# Changing a minibinder against the growth inhibitor PemK

The target was the bacterial growth inhibitor PemK.

Target sequence: MKRGDIVIVAMRGDYGKPRPALVVQSDLFEQHPSVTVAPITSDVRSELPLFRLDLPPSETNGVHRPSQVMIDKLVTVPRHKISSTVGHVNDTDMVRVTRALMVWLGVA

Starting binder sequence: NKRRRFRMFATVIYFRGYRYRAFVVSQGDAIFVILVVYVDGKKLAFFFLLKDGKLIEASSLRGEEVTEEVYEVYRIALKRFRRWVREND

The two are predicted to dock like this:
């Protein structure tokens, strides 16, 4: 499991379906018992604020519907809540994710 | 795994009386440059996306014009990033 992987996560409020999420945690912390992710939603919005990024479906990312990464909804979960890795985000989209994180967190 | 190699670089550029904070993020052959400057107390930010060494996108936080001055600062930031990569490789 590495930064940029798209994983399936069992979120709190467990009557809901498992959800796709993007791993945004640094690989330096691979040994940490938890992982920080950005949830992915298929409830896409036409306005694209800086904290939402389009994620079109592709073979490499494992997403089947037009989706968006929600940088404003970061969540840290125990690793056992992750059931599988379904793909990864390409390099161009990962730099867009990194830019969005820097703006959201006030670094830039 | 050079295809997924991630780098982040920050520098400060003083240009024509303004202090620009520059952030350069790279993943493989994709590069994003962020420039932040305060002009008359207002925060401005400019964004540049490169793929395969080509600038493919230039924009700003609130739709401000990307002027020649801003492009010059972007070039300085990118040059400093490339030097830093060579020196730390």
């Amino acid at each position: 499991m590495k930064r940029g992987d798209i994983v399936i996560v069992a979120m709190r409020g467990d009557y809901g379906k498992p959800r796709p999420a993007l791993v945004v945690q640094s690989d330096l912390f691979e040994q940490h018992p938890s992982v920080t992710v950005a949830p992915i939603t298929s409830d896409v919005r036409s306005e694209l604020p800086l904290f939402r990024l389009d994620l079109p479906p592709s073979e490499t990312n494992g997403v089947h519907r037009p989706s968006q990464v929600m940088i404003d909804k970061l969540v840290t979960v125990p690793r056992h809540k992750i059931s599988s890795t379904v793909g990864h985000v390409n390099d161009t989209d990962m730099v867009r994710v990194t830019r969005a994180l820097m703006v959201w967190l006030g670094v830039a | 795994n050079k295809r997924r190699r991630f780098r982040m670089f920050a520098t400060v550029i003083y240009f024509r009386g303004y202090r620009y904070r520059a952030f350069v993020v790279s993943q493989g052959d994709a590069i994003f440059v962020i420039l932040v400057v305060y002009v008359d107390g207002k925060k401005l930010a400019f964004f540049f996306l490169l793929k395969d060494g080509k600038l493919i996108e230039a924009s700003s936080l609130r739709g401000e014009e990307v002027t020649e001055e801003v492009y010059e600062v972007y070039r300085i930031a990118l040059k400093r990033f490339r030097r830093w990569v060579r020196e730390n490789d």

Nothing here rests on binding measurements; every structure and every effect was predicted.

## Step 1

The first changes to the binder, p.Arg3Tyr/p.Phe6Glu/p.Gln27Asn/p.Asp29Tyr, were predicted to be strongly deleterious. Binder Phe6 had rested on target Thr98, and Gln27 on target Asp91, but the variant could not be placed reliably. Swapping a packed ring for a charge may have hurt, though no change was isolated. The starting design remained the template, meaning the best design so far, on which each step built.

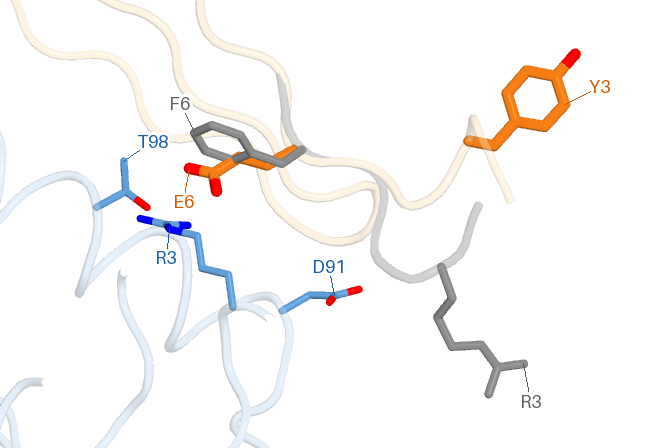
Here p.Arg3Tyr/p.Phe6Glu is overlaid on the template's pose, with old side chains gray, new ones orange, and target Arg3, Asp91 and Thr98 blue. Throughout, dashed lines are the polar contacts of just the one model drawn; only those that persist from model to model count as bonds in the text.

## Step 2

Next came p.Asp29Asn, which was predicted to be neutral. In a binder loop, Asp29 had sat near the like charge of target Asp91, and the uncharged asparagine merely grazed that residue. Any repulsion was apparently cheap, and the template stayed.

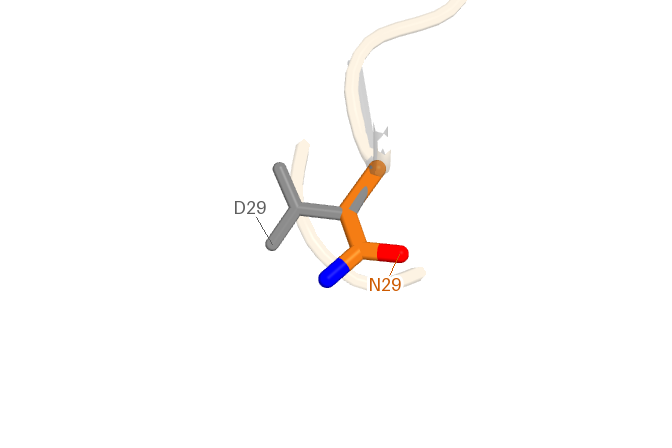
The change p.Asp29Asn, with no target residue near enough to draw.

## Step 3

With p.Val25Pro/p.Phe32Glu/p.Lys51Asp/p.Leu61Pro, computed binding went down sharply. Binder Val25 had touched target Thr98, and Phe32 had covered target Val95, Arg96 and Arg99; now no dependable complex emerged. Proline lacks the backbone hydrogen that helps strands pair, so position 25 was one suspect among several. The set was dropped.

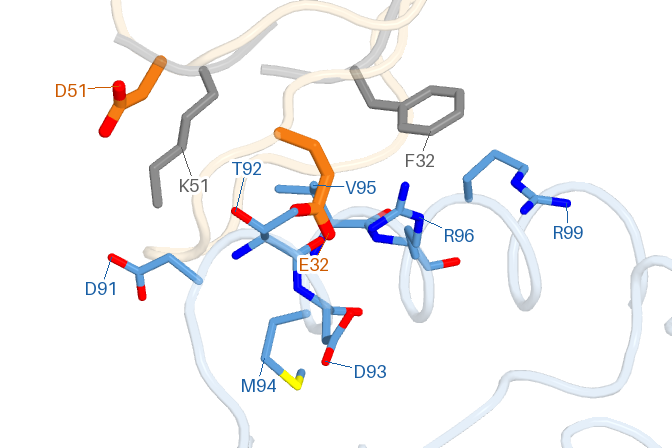
An overlay of p.Phe32Glu/p.Lys51Asp on the template's pose, near target Thr92, Val95, Arg96 and Arg99.

## Step 4

The combination p.Phe23Val/p.Gln27Arg/p.Ala30Arg/p.Glu57Asp was heavily disfavored by the calculation and discarded. Binder Ala30 had fitted against target Asp91 and Val95, while Glu57 formed a salt bridge with target Arg96. Arginine may have crowded the first site, or the shorter aspartate fallen short at the second, but the variant's placement was too uncertain to tell.

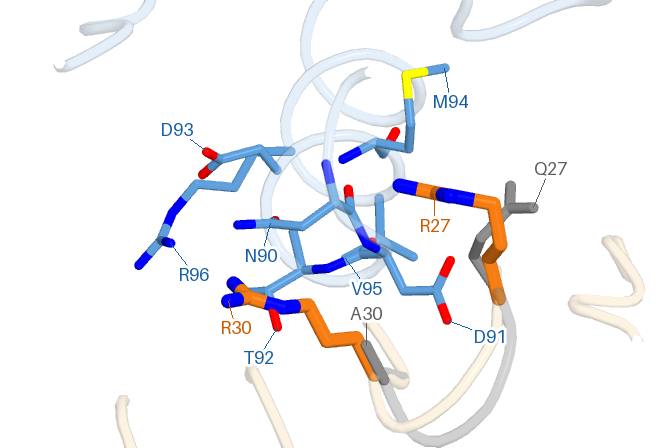
The pair p.Gln27Arg/p.Ala30Arg on the template's pose, beside target Asn90 through Arg96.

## Step 5

For p.Leu49Glu, the predicted effect was neutral. Binder Leu49, on the fourth strand, had touched target Thr92. Glutamate instead formed a salt bridge with target Arg96, while binder Glu57 lost its own. One acid seemed simply to have replaced another, and the template was kept.

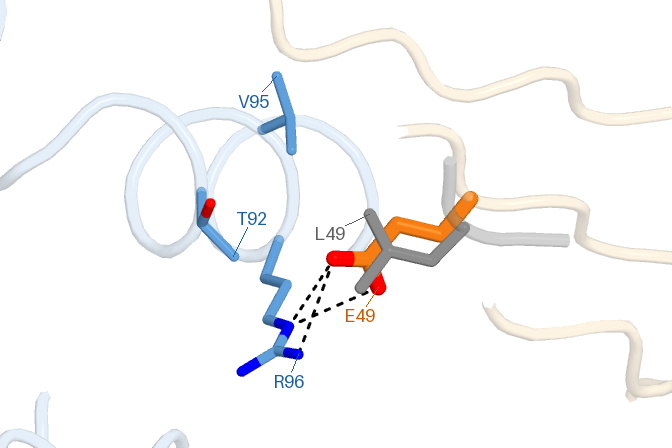
The change p.Leu49Glu beside target Thr92, Val95 and Arg96.

## Step 6

The changes p.Phe23Gln/p.Phe32Ile/p.Lys51Gln/p.Glu57Ala had a strongly negative predicted effect. Binder Phe23 had lain against target Met102, Val107 and Ala108. That ring went, along with the ring at 32 and the acid facing target Arg96, and no credible binding mode remained. These losses could not be weighed separately, and the template stood.

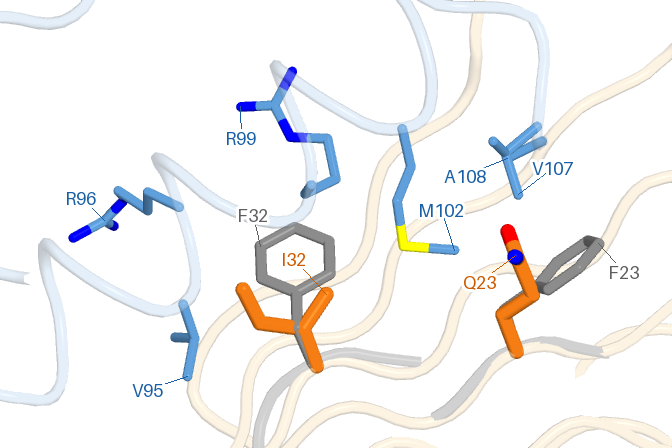
An overlay of p.Phe23Gln/p.Phe32Ile on the template's pose, with target Val95, Arg96, Arg99, Met102, Val107 and Ala108.

## Step 7

Then came p.Phe32Tyr, which was predicted to be beneficial. On the binder's third strand, the ring still covered target Val95, Arg96 and Arg99, and tyrosine added a hydrogen bond to Arg99. Binder Phe47 also gained contact with target Leu50. A ring with a polar tip plausibly suited these arginines, with their greasy stems and charged ends. This variant became the template.

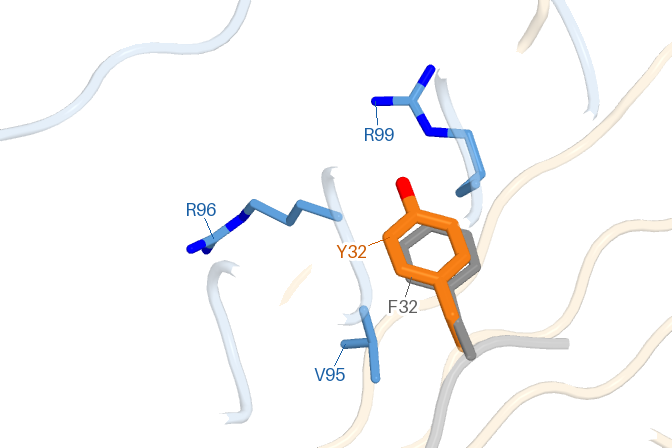
The change p.Phe32Tyr against target Val95, Arg96 and Arg99.

## Step 8

With p.Val25Asn, computed binding went up. Valine, on the binder's second strand, had touched target Thr98; asparagine reached Val95 as well. Its shape may have fitted this stretch of helix better, since no hydrogen bond appeared to explain the gain. Asn25 joined Tyr32 in the template.

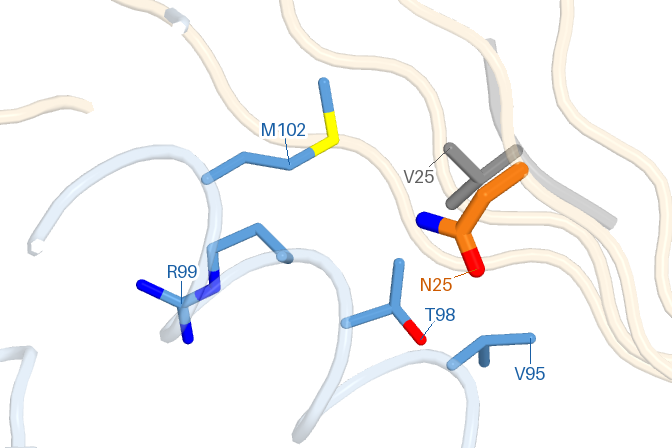
The change p.Val25Asn among target Val95, Thr98, Arg99 and Met102.

## Step 9

The set p.Arg3Lys/p.Asp29Asn/p.Tyr32Gly/p.Leu49Glu was predicted to be severely deleterious. Binder Arg3 had formed a salt bridge with target Asp5, Tyr32 a hydrogen bond with target Arg99, and Leu49 had touched target Thr92 and Arg96. The variant found no trustworthy position, perhaps because several supports were disturbed together. Nothing was carried forward.

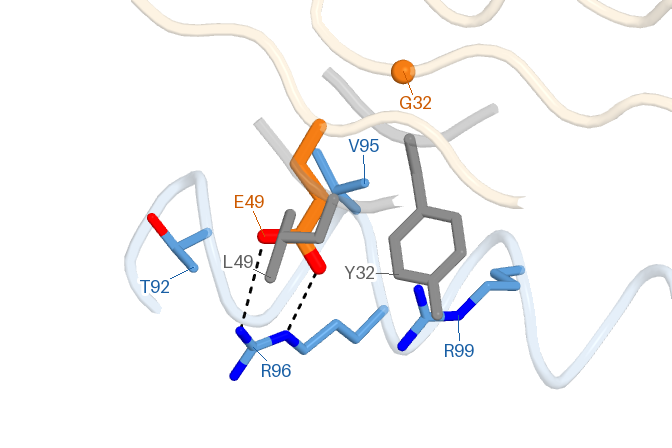
The pair p.Tyr32Gly/p.Leu49Glu with target Thr92, Val95, Arg96 and Arg99.

## Step 10

After p.Arg16Lys, computed binding held about level. Neither side chain made lasting contact with the target from this binder loop, and both were positively charged, which probably explained the result. The template kept arginine.

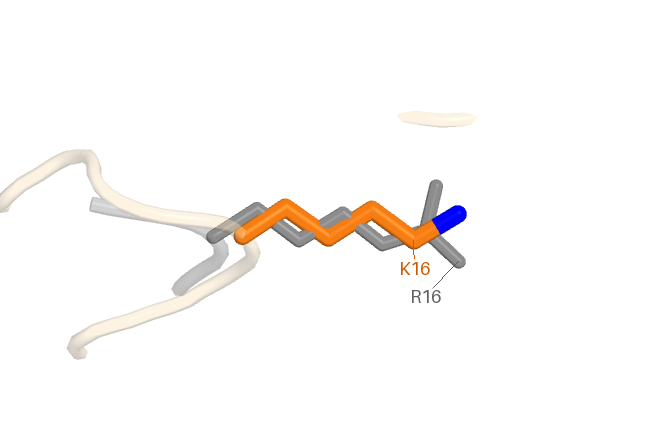
The change p.Arg16Lys, with no target residue within drawing range.

## Step 11

The change p.Leu49Glu returned on the newer template and was disfavored by the calculation. Binder Leu49 had by now been touching both Thr92 and Arg96 of the target. Glutamate gave up Thr92 and again took the Arg96 salt bridge from binder Glu57. Leucine may have had more packing to lose than in step 5, and it was retained.

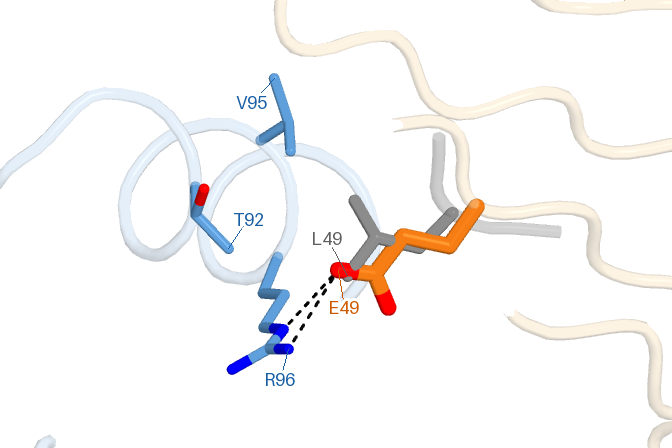
The change p.Leu49Glu near target Thr92, Val95 and Arg96.

## Step 12

Another repeat, p.Asp29Asn, was again predicted to be neutral. Acid and amide alike only brushed target Asp91, suggesting that charge at this binder position mattered little. The template was unchanged.

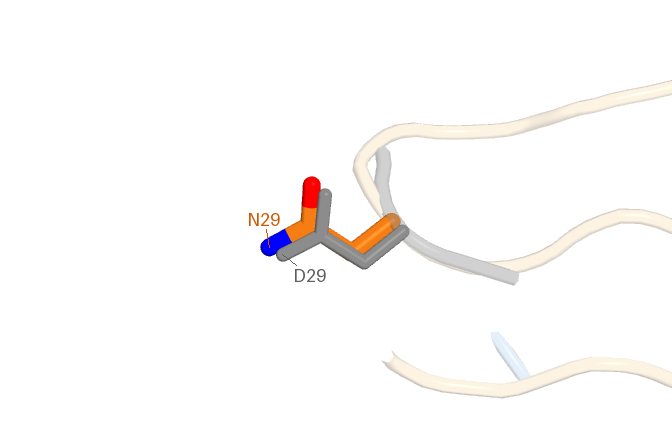
The change p.Asp29Asn, without any target residue close enough to show.

## Step 13

For p.Asn25Thr, the predicted effect was negative. Threonine kept the contact with target Thr98 but traded Val95 for Met102. Like the original valine, it branched next to the backbone and missed Val95, so being small and polar was apparently not enough. The template kept Asn25.

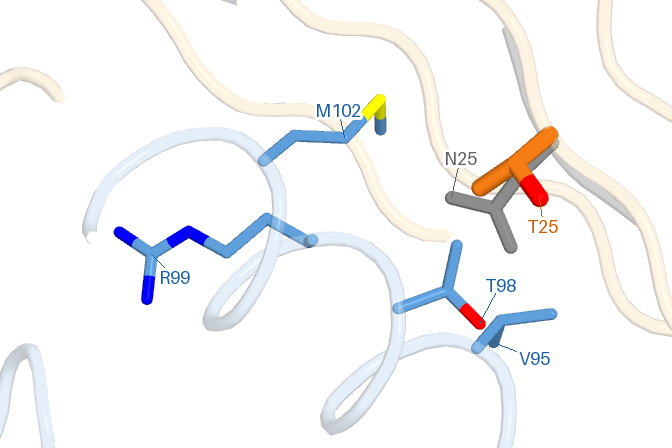
The change p.Asn25Thr facing target Val95, Thr98, Arg99 and Met102.

## Step 14

The single change p.Glu57Tyr sent computed binding far down. It removed the acid on the binder's fifth strand that had paired with target Arg96, and the complex could no longer be modelled with confidence. Unlike in steps 5 and 11, no replacement acid was supplied, which suggested that this arginine needed a charged partner. Glu57 stayed.

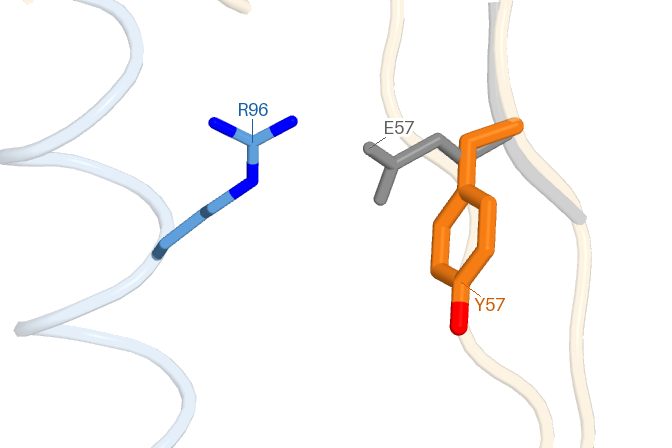
An overlay of p.Glu57Tyr on the template's pose, beside target Arg96.

## Step 15

Next, p.Asn25Phe was predicted to be deleterious. The ring kept target Val95 and Thr98 and added Arg99 and Met102, but binder Gln27 lost its contact with target Met94. The extra bulk may have disturbed the neighboring fit; touching more residues was no guarantee of improvement. The change was set aside.

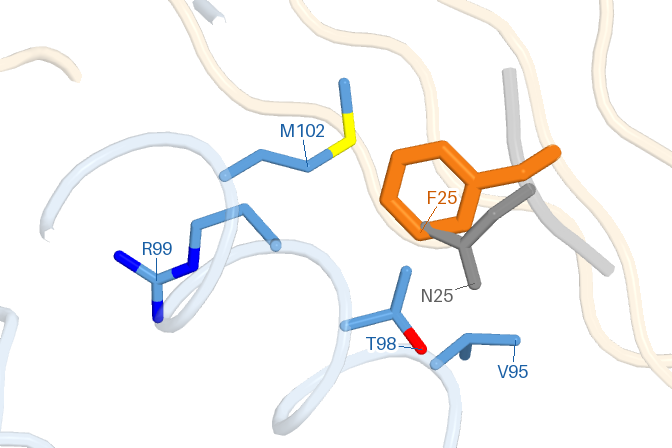
The change p.Asn25Phe among target Val95, Thr98, Arg99 and Met102.

## Step 16

The change p.Phe23Trp was neither favored nor disfavored by the calculation. From the binder's second strand, tryptophan still met target Met102 and Ala108, though no longer Val107. This nonpolar patch seemed to accept a larger ring without rewarding it, and the template kept phenylalanine.

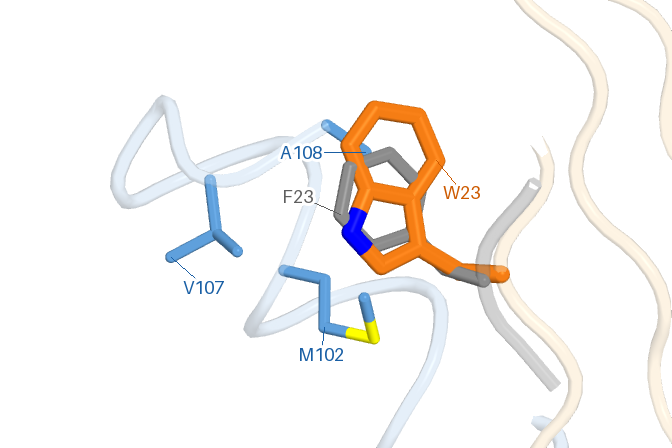
The change p.Phe23Trp against target Met102, Val107 and Ala108.

## Step 17

With p.Asn1Asp/p.Ala30Leu/p.Tyr32Ile/p.Glu57Asp, the predicted effect was strongly negative. Binder Asn1 had no stable contact, but the other changes added bulk beside target Asp91 and Val95, removed the hydrogen-bond partner of target Arg99, and shortened the acid facing target Arg96. Any of these might have explained why no convincing complex formed. The template stood.

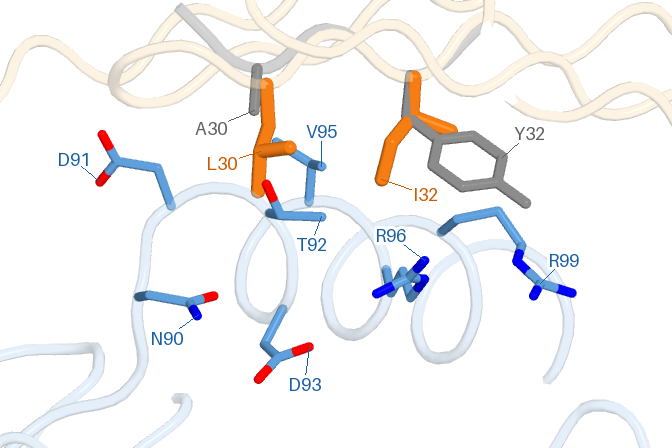
The pair p.Ala30Leu/p.Tyr32Ile on the template's pose, near target Asp91, Val95, Arg96 and Arg99.

## Step 18

The combination p.Tyr32Gly/p.Ala45Leu/p.Tyr74Phe/p.Asp89Gln was favored by the calculation. Binder Gly32 gave up the tyrosine's packing and hydrogen bond and only skimmed target Val95. Meanwhile Leu45, on the fourth strand, reached target Val103, where alanine had made no lasting contact. Binder positions 74 and 89 had no stable contact before or after.

The neighbors adjusted too: binder Leu49 shifted from target Thr92 to Val95, Ala30 did the reverse, and Lys51 settled against Thr92. The new hydrophobic contact and this repacking may have outweighed the lost ring, but no change was tested alone, and the same glycine had belonged to the disfavored set in step 9. All four changes entered the template.

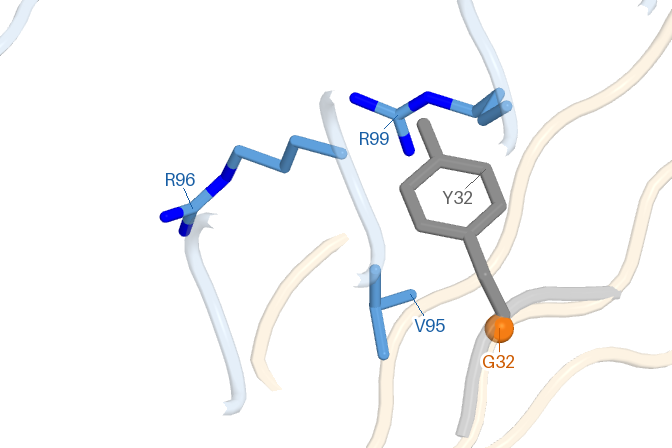
The change p.Tyr32Gly beside target Val95, Arg96 and Arg99.

## Step 19

With p.Phe23Ile, computed binding stayed about the same. Isoleucine held on to target Met102 and Ala108 and lost Val107, while binder Asn25 gained contact with Met102. Together with step 16, this suggested that a sizeable hydrophobic side chain sufficed here, aromatic or not. The change was not adopted.

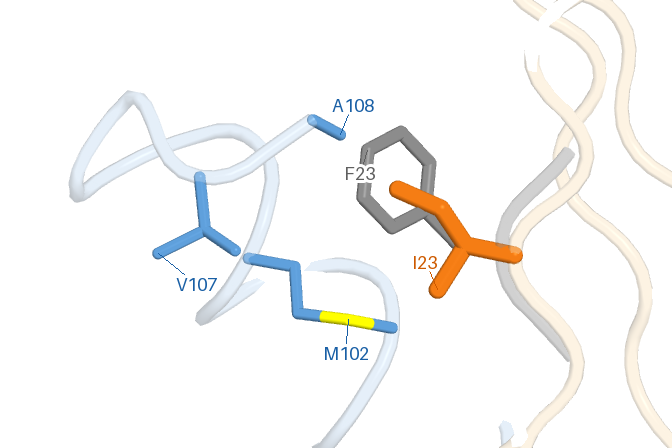
The change p.Phe23Ile near target Met102, Val107 and Ala108.

## What PemK asked of a binder

The best design overall came from step 18 and carried p.Val25Asn/p.Phe32Gly/p.Ala45Leu/p.Tyr74Phe/p.Asp89Gln. The calculation strongly favored it over the start, and its interface was predicted with confidence.

Final binder sequence: NKRRRFRMFATVIYFRGYRYRAFVNSQGDAIGVILVVYVDGKKLLFFFLLKDGKLIEASSLRGEEVTEEVYEVFRIALKRFRRWVRENQ

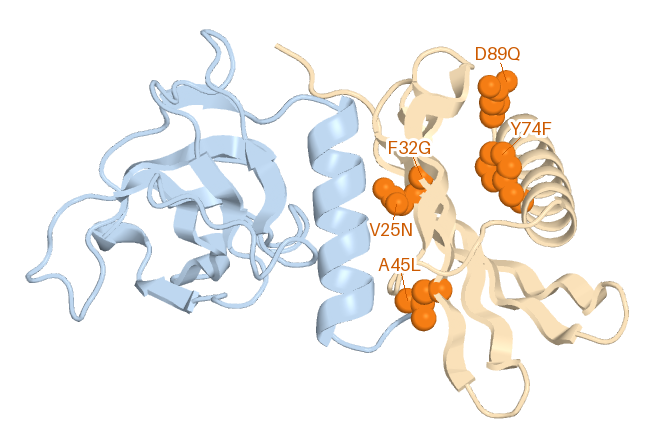
The whole final complex, with the target pale blue, the binder pale orange, and side chains that differ from the start as orange spheres.

The predictions favored a binder sheet laid across the target's helix from Asp91 to Val103 and the tail beyond it. Hydrophobic side chains carried much of that interface: binder Met8, Phe23 and Ile34 gathered around target Met102, Leu45 and Phe47 met target Val103, Phe6 met target Thr98, and Leu49 lay against target Val95 and Arg96. Position 23 accepted tryptophan or isoleucine about as well as phenylalanine.

Around this core, the predictions favored complementary charge. The best-supported case was glutamate at binder position 57, which finally paired with both Arg96 and Arg99 of the target. Binder Arg4 paired with target Asp91, and Lys43 hydrogen-bonded to the backbone of target Ala108, though neither was varied. At binder position 25, asparagine was preferred to valine, threonine and phenylalanine. Position 32 depended on context, with tyrosine favored over phenylalanine and glycine succeeding only in the set that included Leu45.

The calculations argued against replacing binder Glu57, introducing a competing acid at 49, or putting a bulky ring at 25. They offered nothing for the conservative loop changes at 16 and 29, and strongly disfavored every set that altered several existing contact residues at once.